# Fitting a minibinder to a transcriptional regulator

The surface this binder covers on its target, a transcriptional regulator, is formed by helices, strands and loops. Arginines give it positive charge, with aromatic and other nonpolar side chains lying among them. The 63-residue minibinder meets it mainly through its own helix 2.

Target sequence: MRCHHITPNTLPEHHDLPLPRTAEEGTSQSPDDFAVTDDDCAIRQWDTRFDCEVRQVLDRIADKWSLLVIALLDRRPLRFSELRRAVGGISQRMLTVTLRQLERDGLVERTVHQVVPPRVDYALTGLGRGLHGAVQSLVSWVEAHQDDIAGARARYDERVG

Starting binder: MSPSDEKYRAMLEQLLPAIAEAEAILSKQLRRSGSEDAEVIREYLDALDDMWDYVVSELEALQ

Here is the predicted structure of the unmutated complex.
Amino acid sequence: MRCHHITPNTLPEHHDLPLPRTAEEGTSQSPDDFAVTDDDCAIRQWDTRFDCEVRQVLDRIADKWSLLVIALLDRRPLRFSELRRAVGGISQRMLTVTLRQLERDGLVERTVHQVVPPRVDYALTGLGRGLHGAVQSLVSWVEAHQDDIAGARARYDERVG
Amino acid sequence: MSPSDEKYRAMLEQLLPAIAEAEAILSKQLRRSGSEDAEVIREYLDALDDMWDYVVSELEALQ
């Protein structure tokens, strides 16, 4: 099985940053351990040499445009122009790339209504709503720990300026 | 690609710069307009943006 990761989401600057080991205290040890476990893709989320559907979907979580589009579509189906206006600052090209990637991952569906002129709607799939819900759980965790995070930042900033 | 697909592709390729030109004209007029006229112009700009999305999708399907 192959998780293809040759820049399906080609431009976002913040997507470049490797994430710190935020929840990575798991049992992962070595490449051979990855090869022998039955839950393999969940453990290998930080291994860029391993192309799988899990890694590709996690790249969507790290992509600022994808999460905004998913959040907007959680409310109702939208046209391209409505998405572009609501996201703010996204170009036609970037929105196209974002929607194609979400569609390829099965998170968004595109429907063409046969009228004149054609009307095209984008909507979340059931899978897309599930992902949005998982992302909201992560947001809730951050909100619950805001004071601890702020305290840690303040101590760090006092030492380094 | 068939001859009819080639004609369709050529038509779609001509539409992209026409859409861009119309968008430029309407954007300029939007800056001049009163509130009711601005709403109508925004509706046209939205329609052009949606048409652009459709045309690009059709061109991708012909590649």

All structures here are modeled, and the effects on binding are estimates that no experiment has tested. Each trial changes binder residues in the current lead, initially the starting design, and is compared with that lead.

## Helix 1 and the edge of the site

Trial 1. Binder E23 only grazes target Q92. What does E23D, a shorter acid, do?

Prediction: The ranking is about the same, and the lead stays. D23 forms a salt bridge with target R84, and binder W52 gains a hydrogen bond to target T96, without a clear net benefit.

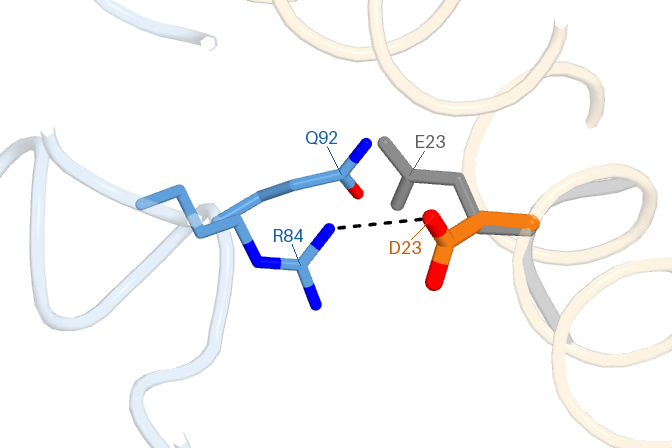
E23D near target R84 and Q92, with the old side chain gray, the new one orange and target residues blue. Dashes in these pictures mark polar contacts in a single prediction; the text follows the consensus of the predictions, so the two can differ.

Trial 2. Binder Q29 has no lasting contact with the target. Does Q29R matter?

Prediction: It ranks far better and becomes the current lead. R29 makes no steady contact either. Binder E60 gains a salt bridge with target R110, while binder S57 loses its hydrogen bond to target R100. The effect is presumably indirect, as these contacts do not explain its size.

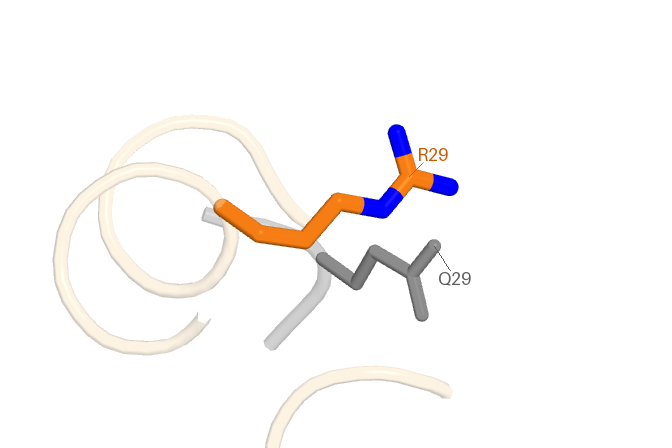
Q29R, with no target residue close enough to draw.

## The nonpolar patch and the binder's framework

Trial 3. Binder Y54 rests against target V112, P118 and V120. How does Y54L fare?

Prediction: Predicted affinity falls sharply, and no reliable bound arrangement emerges. In this lead, with a small serine nearby at binder position 57, leucine may cover too little of the nonpolar patch.

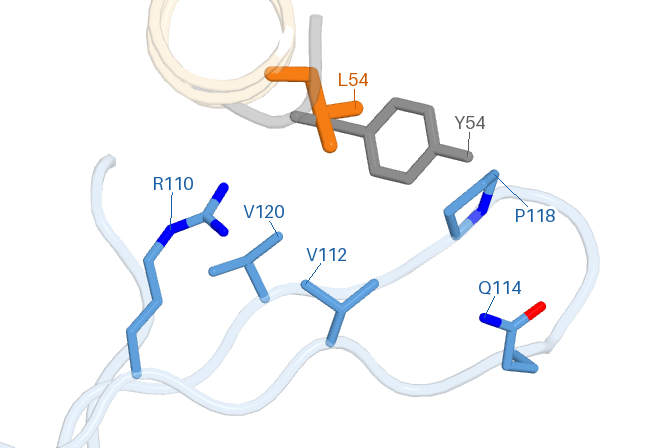
Y54L beside target V112, P118 and V120.

Trial 4. Binder Y54 covers that patch, and S57 hydrogen-bonds to target R110. What follows from Y54H with S57G?

Prediction: The calculation strongly disfavors the pair. The binder shifts, H54 keeps only target P118, G57 scarcely reaches target R100 and R110, and binder E60 loses its bridge to R110. Reduced packing and glycine's tendency to loosen helices could both contribute.

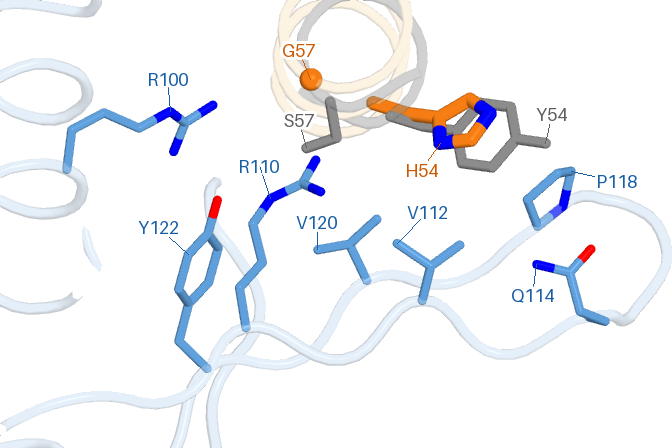
Y54H and S57G near target R100, R110, P118 and V120.

Trial 5. Binder A10 and I19, in helix 1, have no regular target partners. What about A10E with I19L?

Prediction: Together they are predicted to be harmless but no help, so the lead is unchanged. Both new residues also lack steady contacts, which probably explains the tolerance.

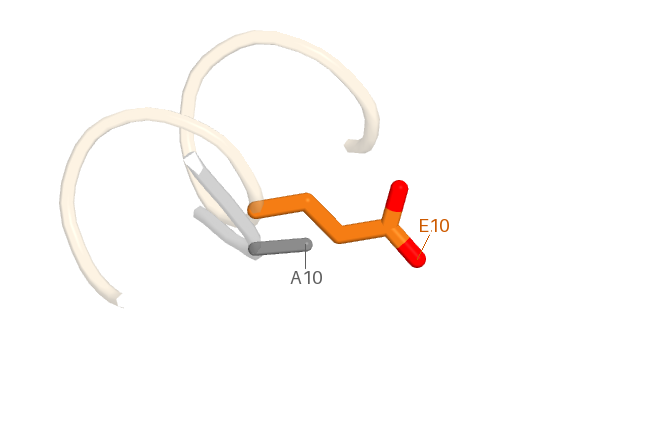
A10E, with no target residue within drawing range.

## The acidic face of helix 2

Trial 6. Binder D50 packs against target R79 and S81, hydrogen-bonding to the serine's side chain and backbone. Binder D53 lies against target F80 and Y122, with a hydrogen bond to Y122 and a salt bridge to R100. What happens with D50K and D53R?

Prediction: The variant ranks far worse, with no dependable placement on the target. Two positive charges now face an arginine-rich surface, so repulsion and lost hydrogen bonds are likely causes.

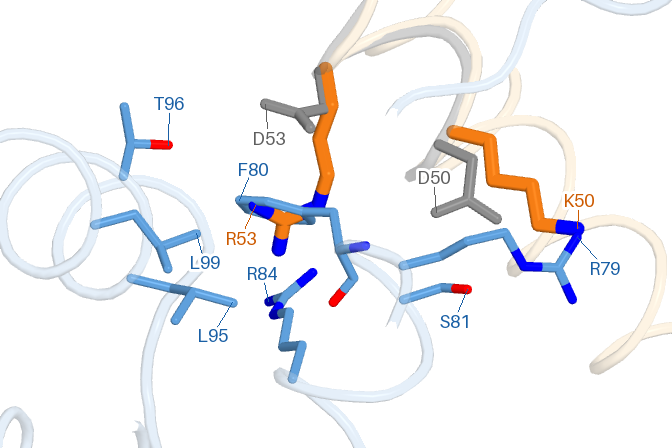
D50K and D53R overlaid on the earlier pose, near target R79, F80 and S81.

Trial 7. Binder D49 contacts target F80 and S81, pairs with R84 and hydrogen-bonds to Q92, while binder Y54 covers the nonpolar patch. How do D49E and Y54Q compare with the lead?

Prediction: They are predicted to be very harmful, and the binding position becomes uncertain. Glutamate keeps the charge but may overreach, and glutamine offers little nonpolar surface. Either could be responsible.

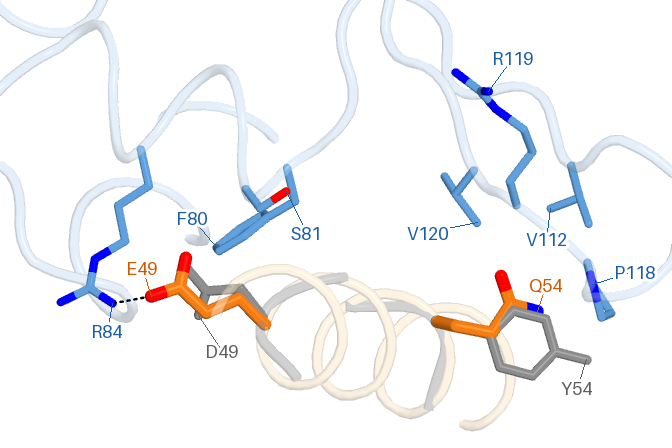
D49E and Y54Q near target S81, R84, P118 and V120.

Trial 8. Binder D50 holds target S81, D53 links target Y122 and R100, and E60 forms salt bridges with target R100 and R110. What is the effect of D50H, D53E and E60I?

Prediction: Predicted affinity falls steeply, and the model finds no convincing complex. Removing two acids and lengthening a third plausibly disrupts polar contacts along the helix, though the changes cannot be separated.

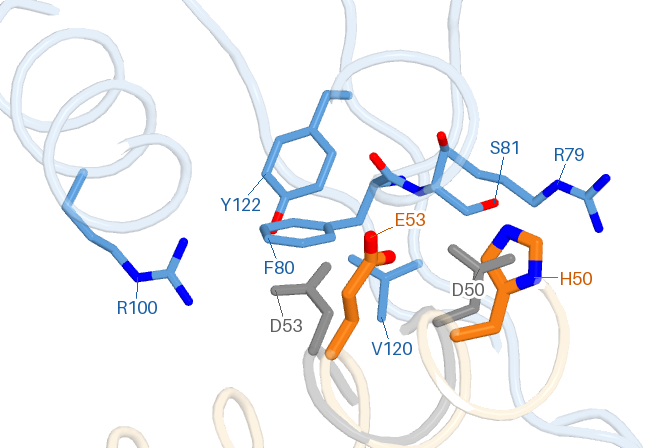
D53E and D50H overlaid on the earlier pose, near target S81, R100 and Y122.

Trial 9. Binder R42 sits near the like charge of target R85, and binder D50 bonds to target S81. How does R42Q combine with D50H?

Prediction: This pair ranks much worse and lacks a trustworthy pose. Any relief of repulsion at position 42 may be outweighed by losing the aspartate.

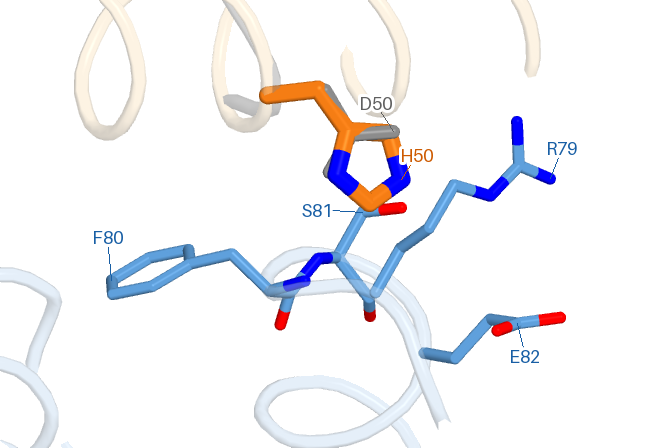
D50H overlaid on the earlier pose, near target R79, F80 and S81.

Trial 10. Binder D50 sits against target R79 and S81. What does D50Y do on its own?

Prediction: The single change is heavily disfavored by the calculation, again leaving the binder's position unresolved. Along with the lysine and histidine variants, it suggests that this spot needs a compact acid to accept hydrogen bonds from target S81.

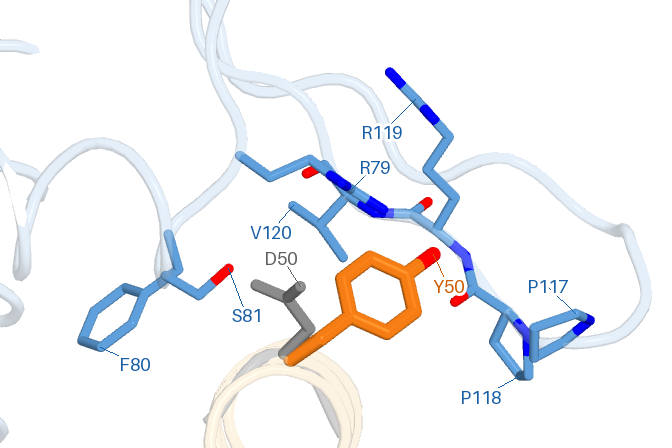
D50Y overlaid on the earlier pose, near target R79, S81 and P118.

Trial 11. Binder D46 touches target S81 and makes a salt bridge with R85. How does the interface respond to D46Y?

Prediction: The design ranks far worse. Y46 leans on target R85, and the binder moves. Packing by a neutral ring appears to be a poor substitute for the charge pair.

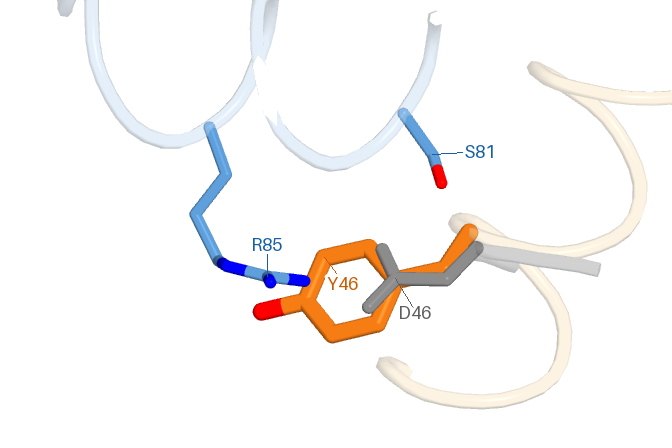
D46Y beside target S81 and R85.

## Around target F80 and R100

Trial 12. Binder W52 lies against target F80, Q92 and T96. What comes of W52I?

Prediction: Predicted affinity falls a long way. I52 only brushes target Q92. Binder D50 and S57 gain hydrogen bonds, but Y54 loses target V112 and E60 loses its bridge to target R110. Isoleucine probably cannot span the surface that tryptophan's broad ring covers.

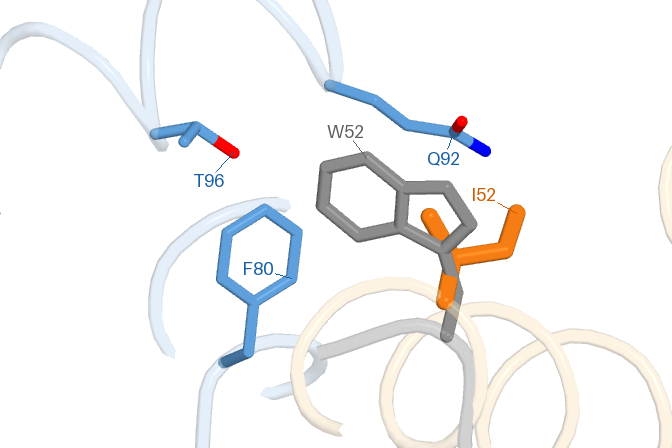
W52I near target F80, Q92 and T96.

Trial 13. Binder D49 engages target F80, S81, R84 and Q92, and binder Y54 contacts target V112, P118 and V120. What do D49G and Y54F do together?

Prediction: The calculation strongly disfavors them. The pose moves, G49 hardly meets target F80 and S81, and F54 has no stable contact. Binder E23 and D46 find new salt bridges, but D50 loses part of its hold. Removing the D49 side chain may unseat the helix, so phenylalanine cannot be judged separately.

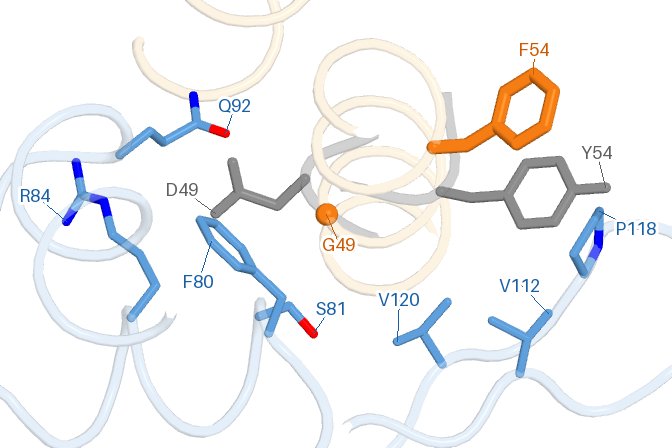
D49G and Y54F near target F80, R84, P118 and V120.

Trial 14. Binder D46 pairs with target R85, V56 grazes target R100, and E60 pairs with target R100 and R110. How do D46L, V56H and E60Q perform?

Prediction: The combination is predicted to be very harmful and yields no reliable docking. Neutralizing acids at both ends of the contact face likely costs attraction to the arginines. The role of H56 is unclear.

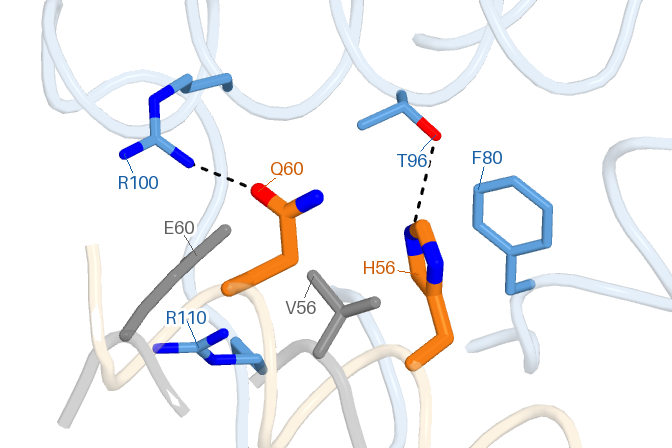
E60Q and V56H near target T96, R100 and R110.

## The target's strands and the Q92 side

Trial 15. Binder A20 makes no consistent target contact, and S57 hydrogen-bonds to target R110. What results from A20Q with S57I?

Prediction: Predicted affinity rises, and both changes enter the current lead. Q20 just reaches target Q92. I57 packs against target R110 and V120, while binder Y54 gives up V120. Added nonpolar packing at 57 is a plausible cause, although neither change is tried alone.

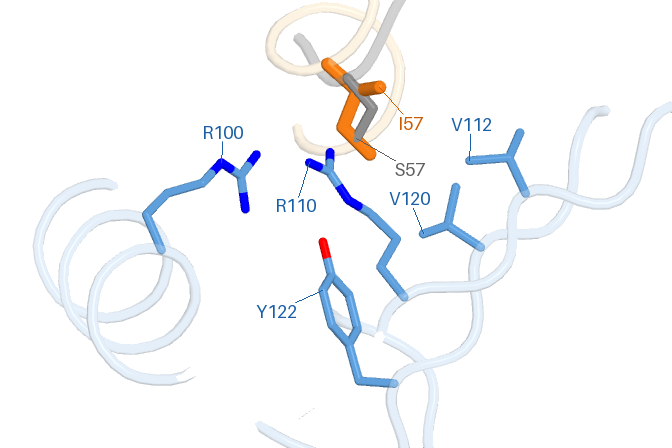
S57I near target R110, V112 and V120.

Trial 16. Binder D49 nestles against target F80, S81 and R84, with a salt bridge to R84 and a hydrogen bond to Q92. Binder E60 now bridges only to target R100. What about D49P with E60N?

Prediction: The pair ranks far worse, with no credible bound pose. Both acids are gone, and proline may also distort the helix because it lacks a backbone hydrogen-bond donor.

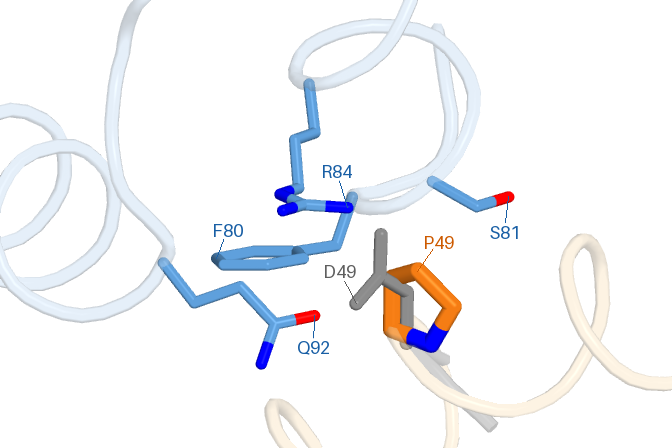
D49P near target F80, S81, R84 and Q92.

Trial 17. Binder E23 now hydrogen-bonds to target Q92, S27 has no steady partner, and Y54 packs only against target P118. How do E23D, S27Q and Y54L fare?

Prediction: The trio is favored by the calculation and is carried forward. D23 pairs with target R84 and touches Q92, Q27 skims R84, and L54 retains P118. Binder W52 gains a hydrogen bond to target T96, while D50 loses its packing on target R79.

No single change can be credited. Leucine at 54, so costly in trial 3, may be acceptable here because binder I57 now covers target V120.

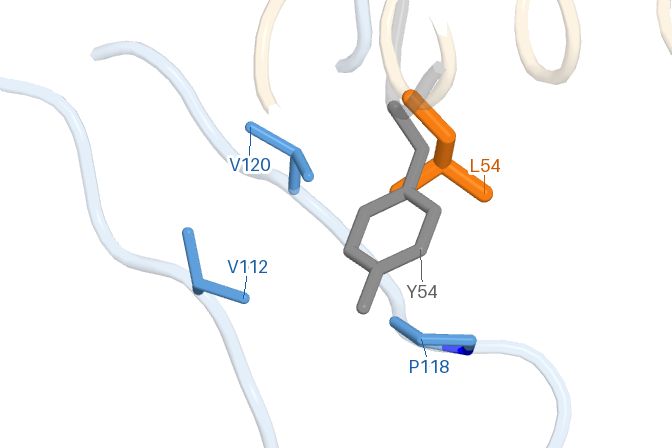
Y54L beside target V112, P118 and V120.

## What the target wants from a binder

The best design overall comes from trial 17 and carries A20Q, E23D, S27Q, Q29R, Y54L and S57I. It ranks far better than the start, and its interface is modeled with confidence.

Final binder: MSPSDEKYRAMLEQLLPAIQEADAILQKRLRRSGSEDAEVIREYLDALDDMWDLVVIELEALQ

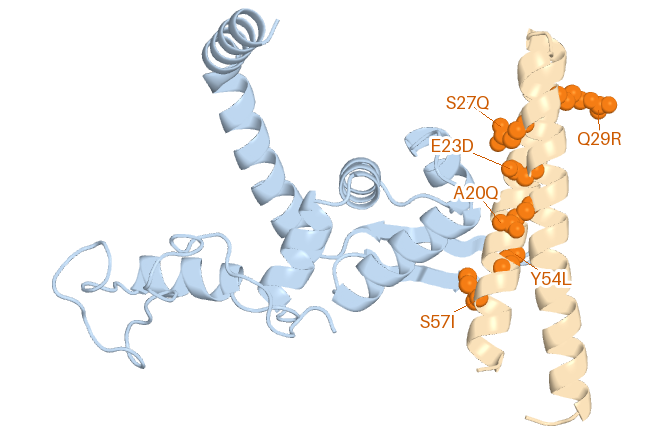
The whole final complex, with the target pale blue, the binder pale orange and side chains that differ from the start as orange spheres.

The predictions favor a row of acids on binder helix 2: D46 for target R85, D49 for R84 and Q92, D50 for R79 and S81, D53 for R100 and Y122, and E60 for R100 and R110. The evidence is clearest at 46 and 50, since the others are only changed in combination.

They also favor the large ring of binder W52 against target F80, and nonpolar cover for target P118 and V120, supplied by binder Y54 or by L54 together with I57. On helix 1, binder D23 offers target R84 another acid, and R29 is favored for reasons the contacts leave open.

The calculations argue against replacing the helix 2 acids with positive or bulky neutral residues, shrinking W52, or reducing position 54 while 57 remains small. Glycine and proline on the contact face appear only in disfavored variants and also look best avoided.